The target is a putative pre-16S rRNA nuclease from Candidatus Saccharibacteria, possibly just one domain of it: MKQLERLMALDVGARRIGVAFGDNEVRLASPAKAVENDGQALAEICRLVVNHRIKTVVVGLPRNAEGLETKQSEYCRQFADDLGDAMSVNSIRDVEVVFQDESLTSVQAEAMLRRDKKHFKEQMLRDGTLDSQAAVVILTDYLGGVK

The starting design is an 89-residue minibinder with three helices: SYTEAEIREIIINHAIAMFIYKARSVGGPEKLKKNSKQLMEDNLKEVRKYAKRLGFSDKTADEMVETVAEINSEFLKDYIKDLEEEEKQ

The two are predicted to dock like this:
């Protein structure tokens, strides 16, 4: 039997964390409900890791047009470190945390987010999966590079 | 392992998310209207490609394509309306 391995991608934003799930069998990323980026975010992500039997967490890592990390990249790296610590404290083992470069994807997403921000006040309480499309792209890119 | 129903749902949800992402990447309602037919056609080709790769019959692939087309069309109508209202302000 092939061993099914499940993956989760995170698009770490200031207010929301986009979430996508995928696996090594179907190899298609699907959006999930975004997680609020508050004091419970790490605990909620740990719950998702356990409930979905996640083997790999893919954290998007933005870079500027010059390929250099930004303050947002530093935040994402700190978030991943904090997640690793939270998983260890909760006895979650054999889960790898990796990064996926977002430089080109981030530029396009930021442009669209600024336009959508003008609409977003009216849609803030909508379906949480609208906040997870970037996570789908992150995971899609990761799966395309792995095999 | 996945059931047939689960795999259909994965294909459909992936295709919808990619369509929404690409539509939101187009700059403005006039450009989106101009490109929407091509965006839809490309997205639906991907649905059929995934369905074939994962062993679905042509009939089931057609049903998935129809489902995705309906959902994307509804999203697109709402999204273009929102963009046009934004431009009036």
């Amino acid at each position: 039997m092939k061993q099914l391995e499940r993956l989760m991608a995170l698009d770490v934003g200031a207010r929301r964390i986009g979430v996508a799930f995928g696996d090594n069998e179907v190899r298609l990323a699907s959006p999930a409900k975004a997680v609020e980026n508050d004091g419970q975010a790490l605990a909620e992500i740990c719950r998702l890791v356990v409930n979905h039997r996640i083997k790999t967490v893919v954290v998007g890592l933005p870079r500027n047009a010059e390929g250099l990390e930004t303050k947002q990249s530093e935040y994402c790296r700190q978030f991943a470190d904090d997640l690793g610590d939270a998983m260890s404290v909760n006895s979650i083992r054999d889960v790898e945390v990796v990064f996926q470069d977002e430089s080109l994807t981030s530029v396009q997403a930021e442009a669209m987010l600024r336009r959508d921000k003008k609409h977003f006040k009216e849609q803030m309480l909508r379906d949480g999966t609208l906040d997870s499309q970037a996570a789908v792209v992150i995971l899609t890119d990761y799966l395309g590079g792995v095999k | 392992s996945y059931t047939e129903a689960e795999i259909r749902e994965i294909i459909i949800n992936h295709a919808i998310a990619m369509f929404i992402y690409k539509a939101r990447s187009v700059g403005g309602p006039e450009k989106l209207k101009k490109n929407s037919k091509q965006l839809m056609e490309d997205n639906l080709k991907e649905v059929r490609k995934y369905a074939k790769r994962l062993g679905f019959s042509d009939k089931t692939a057609d049903e998935m394509v129809e489902t995705v087309a309906e959902i994307n069309s509804e999203f697109l109508k709402d999204y273009i309306k929102d963009l046009e209202e934004e431009e009036k302000q």

The site joins a target loop, including V26, L28, A29 and P31, to a helical surface bearing Q133, V136 and V137. The binder's first helix spans both. Its I10 and H14 lie against the loop, with H14 hydrogen-bonding to the backbone of A29, while A17, I20, Y21 and R24 reach the helical surface. Binder Y2 hydrogen-bonds to target D23. From the second helix, Y50 rests on target L28 and R53 hydrogen-bonds to the backbone of target V26.

All structures and binding outcomes here are computed predictions, not assay results. Each mutant is built on the best design so far, the incumbent, and compared with it. Swaps always refer to binder residues.

## Mutant 1: positions 21, 24 and 83

Y21->L/R24->G/L83->Q is expected to reduce affinity sharply, and no reliable pose emerges. In the incumbent, Y21 covers target Q133 and V137, while R24 lies against target M112 and hydrogen-bonds to Q133. L83 has no steady partner. Shrinking the first two side chains plausibly strips this end of the interface, and glycine may weaken the helix, but the swaps cannot be judged separately.

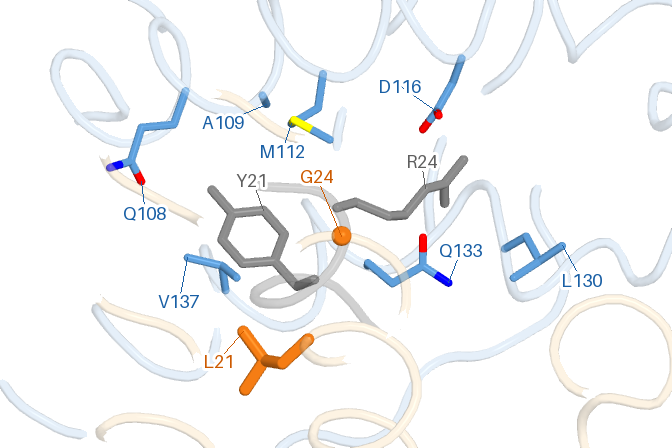
Y21->L/R24->G overlaid on the earlier pose near target M112, Q133 and V137, with old side chains gray, new ones orange and target residues blue. These views use one predicted model apiece and draw its polar contacts as dashes; only those that persist from model to model count as bonds in the text.

## Mutant 2: position 11

I11->L ranks far lower. Binder I11 only grazes target L28, yet its isomer leaves the complex without a dependable placement. The different branching may disturb packing, though so faint a contact does not explain the size of the loss.

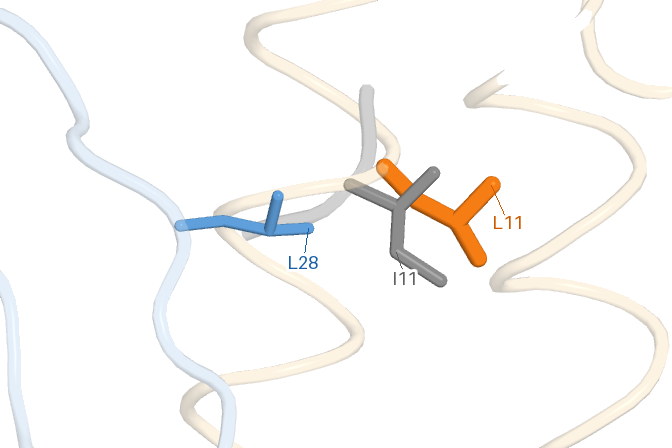
I11->L overlaid on the earlier pose beside target L28.

## Mutant 3: position 9

With E9->Q, predicted affinity increases, and this mutant becomes the incumbent. Neither side chain keeps a steady contact with the target, but binder R24 now leans against target L130. Removing a negative charge from the first helix may help indirectly; nothing at position 9 itself accounts for the gain.

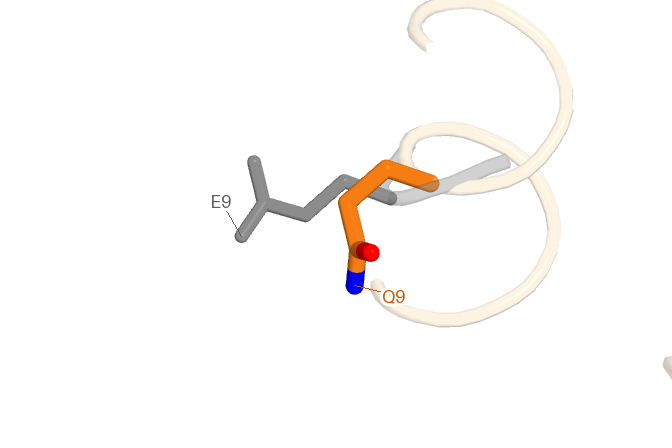
E9->Q, with no target residue close enough to be drawn.

## Mutant 4: position 53

R53->Q is predicted to destabilize the complex severely, leaving no trustworthy pose. Arginine hydrogen-bonds to the backbone of target V26. Glutamine can also donate hydrogen bonds, but it is shorter and uncharged, so the likely lesson is that this loop needs arginine's reach or charge.

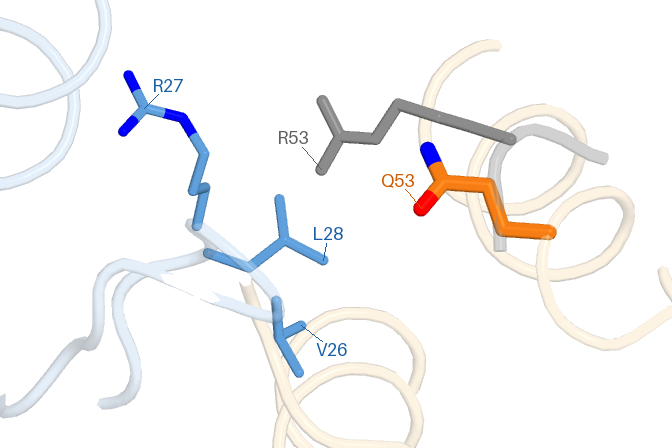
R53->Q overlaid on the earlier pose near target V26, R27 and L28.

## Mutant 5: position 7

I7->M is computed to be highly unfavorable. The isoleucine just brushes target V26, and with methionine the binder cannot be placed with confidence. As at position 11, a branched side chain may support the local packing, but the contacts alone offer little explanation.

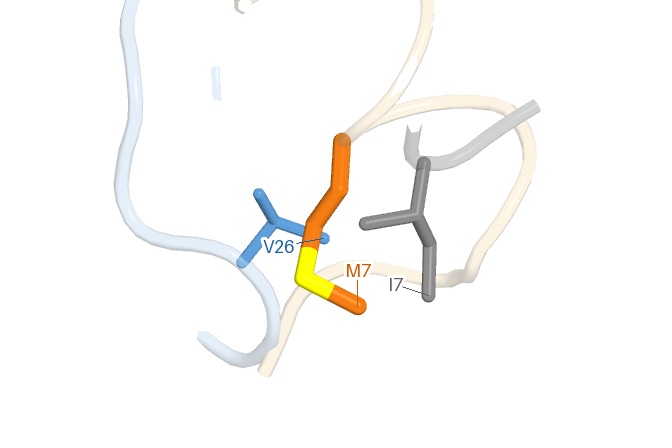
I7->M overlaid on the earlier pose beside target V26.

## Mutant 6: position 25

Predicted affinity decreases steeply with S25->R, and the pose becomes uncertain. The serine sits at the end of the first helix, just within reach of target A109. A long, charged side chain may be hard to accommodate there.

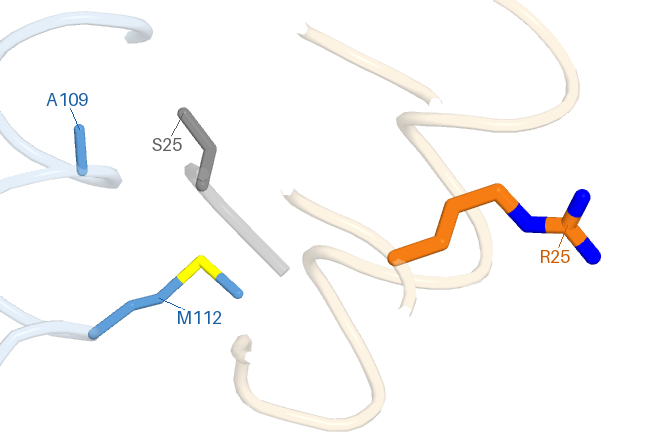
S25->R overlaid on the earlier pose near target A109 and M112.

## Mutant 7: positions 26, 27 and 53

V26->A/G27->R/R53->H ranks far below the incumbent and yields no convincing pose. The binder's own V26 lightly touches target M112, and G27 has no steady contact. Replacing that loop glycine could strain the turn, while histidine is much shorter than the arginine that reaches the backbone of target V26. The result agrees with mutant 4 without isolating position 53.

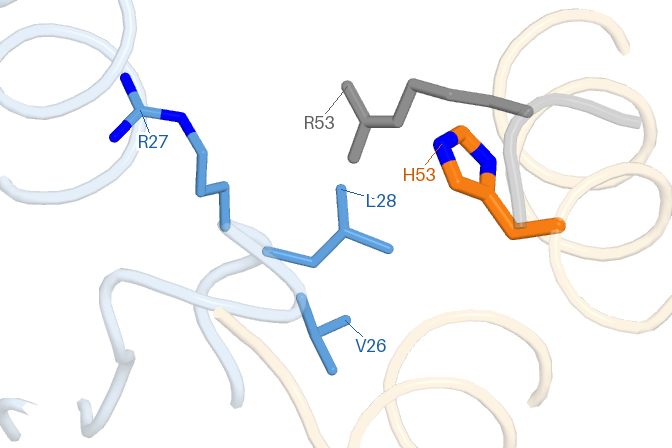
R53->H overlaid on the earlier pose near target V26, R27 and L28.

## Mutant 8: positions 13, 16 and 67

N13->D/I16->F/T67->E is expected to enhance affinity, and all three swaps are carried forward. Position 13 skims target S30 and P31 both before and after, and positions 16 and 67 remain without steady partners. The contacts do not explain the gain, which may arise from the binder's own packing or charge and cannot be credited to any one swap.

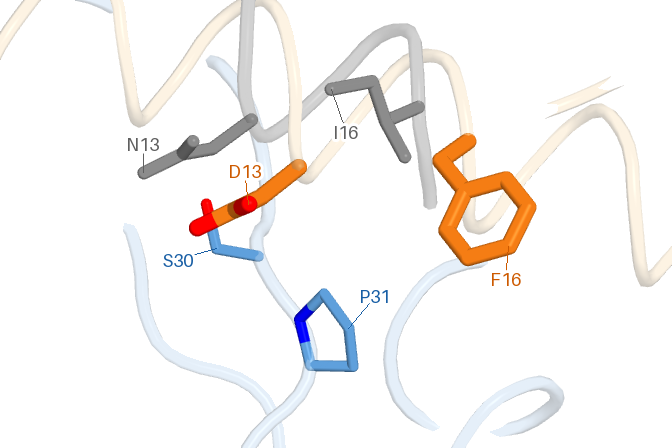
N13->D/I16->F near target S30 and P31.

## Mutant 9: position 50

Y50->P leaves predicted affinity about the same, so the incumbent stays. Proline rests against target L28 as tyrosine does, and binder I11 now settles onto that leucine too. The aromatic ring appears dispensable, even when its replacement is a residue that usually suits helices poorly.

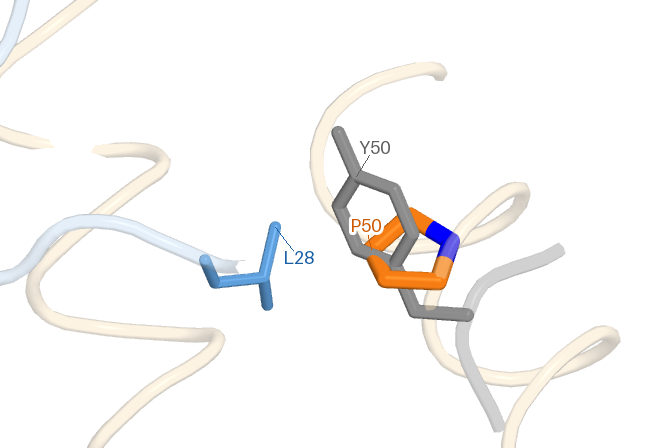
Y50->P beside target L28.

## Mutant 10: position 82

D82->Y is expected to reduce affinity greatly, with no credible pose remaining. The aspartate, on the third helix, makes only glancing contact with target Q123. A bulky ring might crowd this edge of the site, or the lost charge might matter; the contacts cannot distinguish these possibilities.

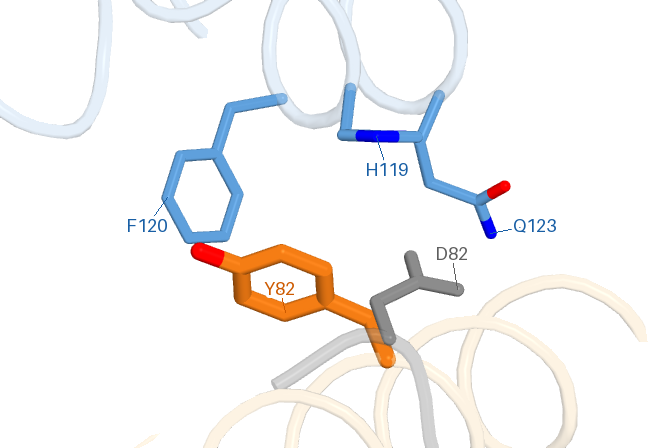
D82->Y overlaid on the earlier pose near target H119, F120 and Q123.

## Mutant 11: position 50

Y50->N is predicted to stabilize the complex and becomes the incumbent. Asparagine keeps the contact with target L28, binder I11 closes onto the same leucine, and far away binder E86 gains a hydrogen bond to target H119. A smaller residue at 50 may let I11 approach. However, proline brings the same I11 contact without a gain, so the difference may lie in asparagine being less disruptive to the helix, or in the new bond to H119.

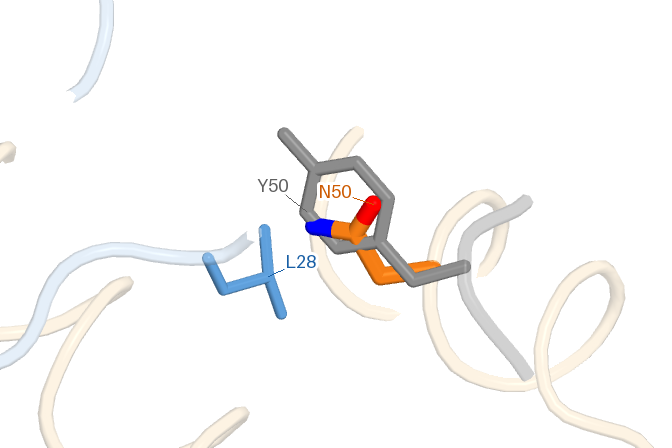
Y50->N beside target L28.

## Mutant 12: positions 18, 54 and 86

M18->R/L54->R/E86->P is computed to be strongly unfavorable, and the pose shifts. Methionine lies snugly against target V137, whereas R18 only skirts V136, V137 and T140, as might be expected of a charge on a largely nonpolar patch. R54 trades leucine's packing against target V26 for a hydrogen bond to its backbone and contact with L28, while R53 loses its own bond to that backbone. P86 gives up target H119, and binder F75 and Y79 leave target F120. New contacts from A17 to target Q133 and from Y21 to target A134 apparently do not compensate.

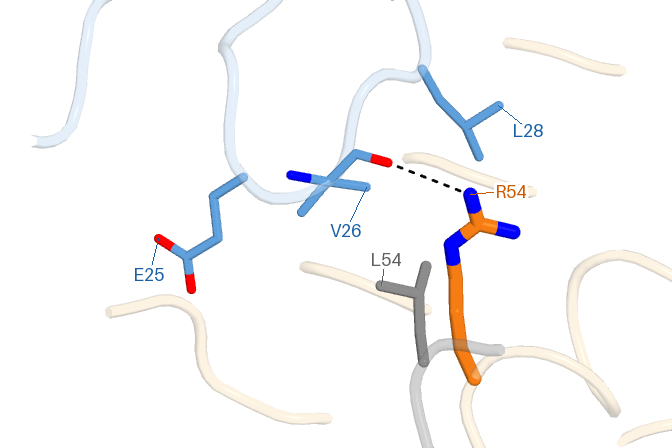
L54->R near target E25, V26 and L28.

## Mutant 13: positions 53, 54 and 86

R53->W/L54->I/E86->Q causes a large decrease in predicted affinity. None of the new side chains holds a steady contact. The hydrogen bond and packing at target V26 disappear, as do both at target H119. Weakening opposite ends of the interface together probably explains the drop, although each swap's share is unknown.

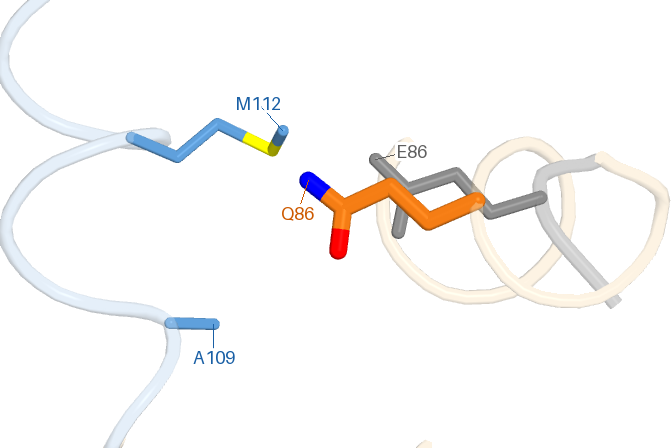
E86->Q near target A109 and M112, with the old binder overlaid on the new pose.

## Mutant 14: positions 24, 41 and 63

R24->I/E41->K/E63->K ranks much lower, and the binder has no well-defined placement. In the incumbent, R24 lies against the ring of target F120, a pairing that suits arginine's flat, charged tip and that isoleucine may be too short to replace. Neither glutamate steadily contacts the target, but reversing both charges could also upset the binder's fold or its overall electrostatics.

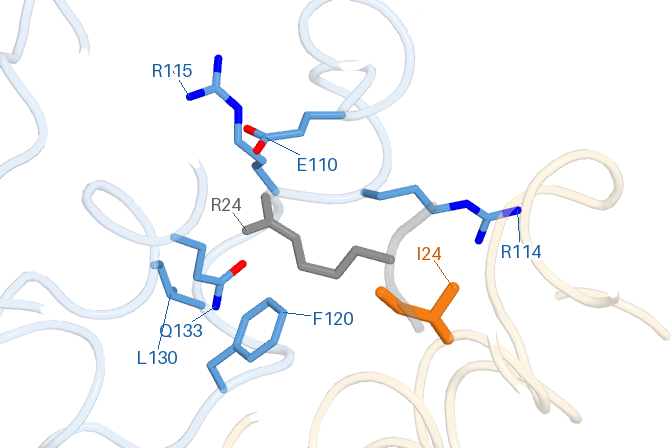
R24->I overlaid on the earlier pose near target R114, F120, L130 and Q133.

## Mutant 15: position 81

K81->E is computed to be roughly neutral and is not kept. Neither residue engages the target steadily, which fits a position that tolerates either charge.

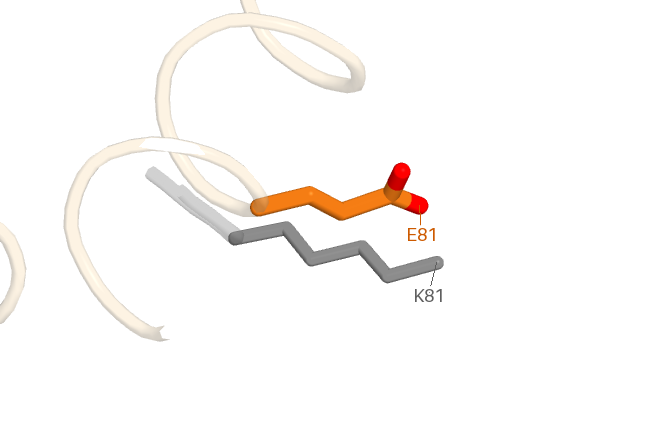
K81->E, with no target residue close enough to be drawn.

## Mutant 16: position 53

R53->L is expected to reduce affinity. Leucine's side chain cannot hydrogen-bond to the backbone of target V26, and it finds no other steady contact. Binder I11, L54 and F75 also lose their hold on target L28, V26 and F120, respectively. In exchange, D13 meets target P31, F16 meets T129, and Y21 hydrogen-bonds to Q108, but the balance is unfavorable. The loss is milder than with glutamine, though on a different incumbent, and again suggests that arginine helps seat the binder on the loop.

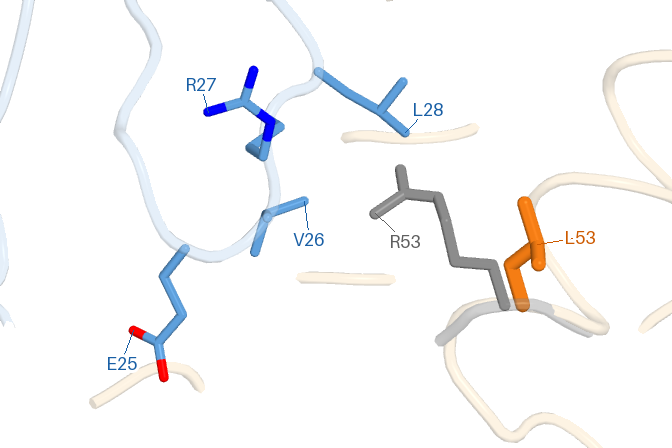
R53->L near target E25, V26, R27 and L28.

## Mutant 17: position 10

I10->A is predicted to destabilize the complex. Isoleucine nestles against both V26 and L28 of the target, while alanine only brushes L28 and S30. This single swap gives fairly direct evidence that the nonpolar face of the loop needs a hydrophobic side chain large enough to cover it.

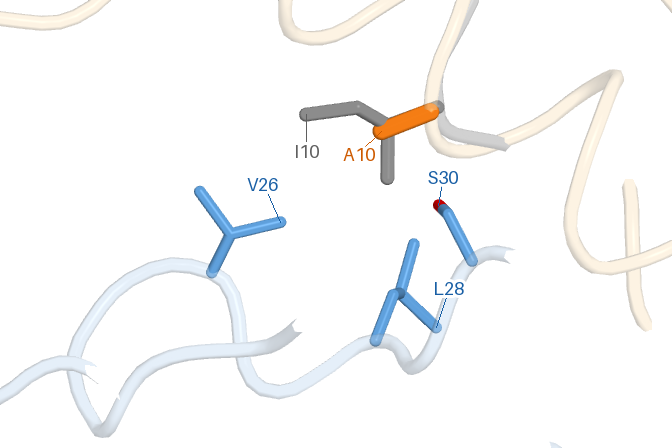
I10->A near target V26, L28 and S30.

## Mutant 18: positions 24, 54 and 83

Predicted affinity decreases with R24->S/L54->N/L83->K. Position 24 moves from target F120 to L113, N54 keeps only a trace of leucine's contact with target V26, and K83 merely grazes M112, D116 and H119 where leucine sits firmly against H119. R53 also loses its backbone bond, and Y79 leaves target F120. Binder I20, Y21 and D82 gain interactions with target L113, S106 and H119, respectively, but these seem not to repay the loosened packing at both ends.

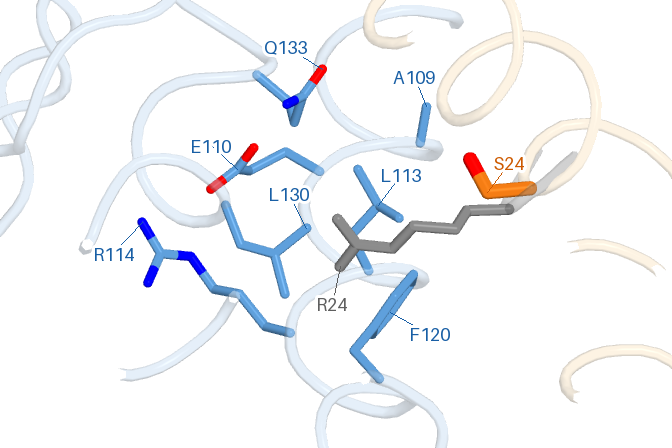
R24->S near target L113, R114, F120 and L130.

## Mutant 19: positions 17, 54 and 79

A17->D/L54->G/Y79->L is computed to be very unfavorable, and the binder shifts. Alanine fits against target P31 and V136, whereas aspartate, costly to bury among nonpolar groups, only skims S30 and P31. G54 loses target V26, and L79 loses H119 and F120. Binder I10 and I11 come away from target L28, while Y2 exchanges its bond to target D23 for contacts with L4 and E25. Any of the three swaps could contribute to the slip.

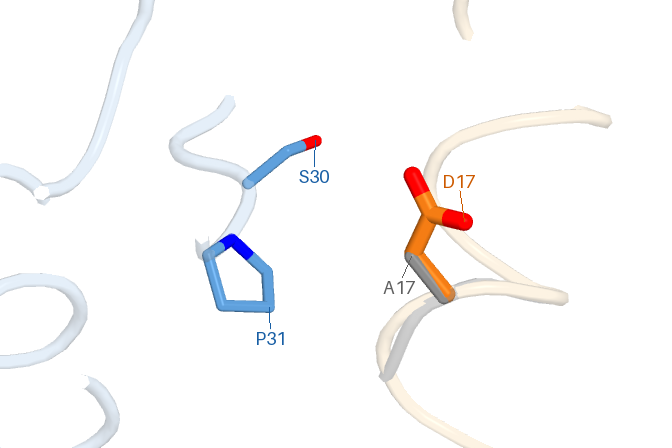
A17->D near target S30 and P31, with the old binder overlaid on the new pose.

## The resulting design

The best design overall is mutant 11, which carries E9->Q/N13->D/I16->F/Y50->N/T67->E: SYTEAEIRQIIIDHAFAMFIYKARSVGGPEKLKKNSKQLMEDNLKEVRKNAKRLGFSDKTADEMVEEVAEINSEFLKDYIKDLEEEEKQ

It ranks far higher than the start, and its interface is predicted with confidence. Of its swaps, only N50 sits firmly against the target, so much of the predicted gain appears to be indirect.

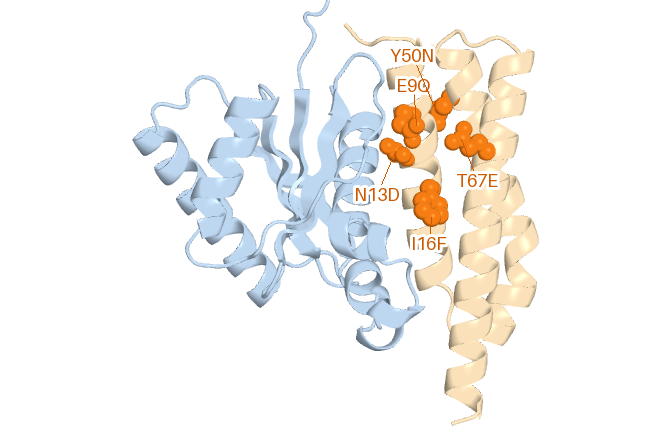
The whole final complex, with the target pale blue, the binder pale orange and side chains that differ from the start as orange spheres.

## What this target wants

At the target's V26 and L28, the predictions favor hydrophobic cover from binder I10, I11 and L54, with arginine at 53 bonding to the backbone. Single swaps support keeping I7, I10, I11 and R53, even against conservative replacements at 7 and 11. Position 50 does best with asparagine among the residues tried. Binder Y2 and H14 supply further hydrogen bonds, to target D23 and A29, but are untested.

Across target P31, Q133, V136 and V137, the favored surface is a small A17 alongside the larger M18, I20 and Y21. At target H119 and F120, it is the long R24, aromatic F75 and Y79, nonpolar L83, and acidic D82 and E86. Most of these preferences rest on modelled contacts or combined swaps, so they are less certain.

The predictions argue against replacing R53, trimming I10, or putting arginine at 25 or tyrosine at 82. More tentatively, they disfavor charges at 17 and 18 and substitutions at 24 and 54. They favor keeping the central contacts intact while adjusting the residues around them.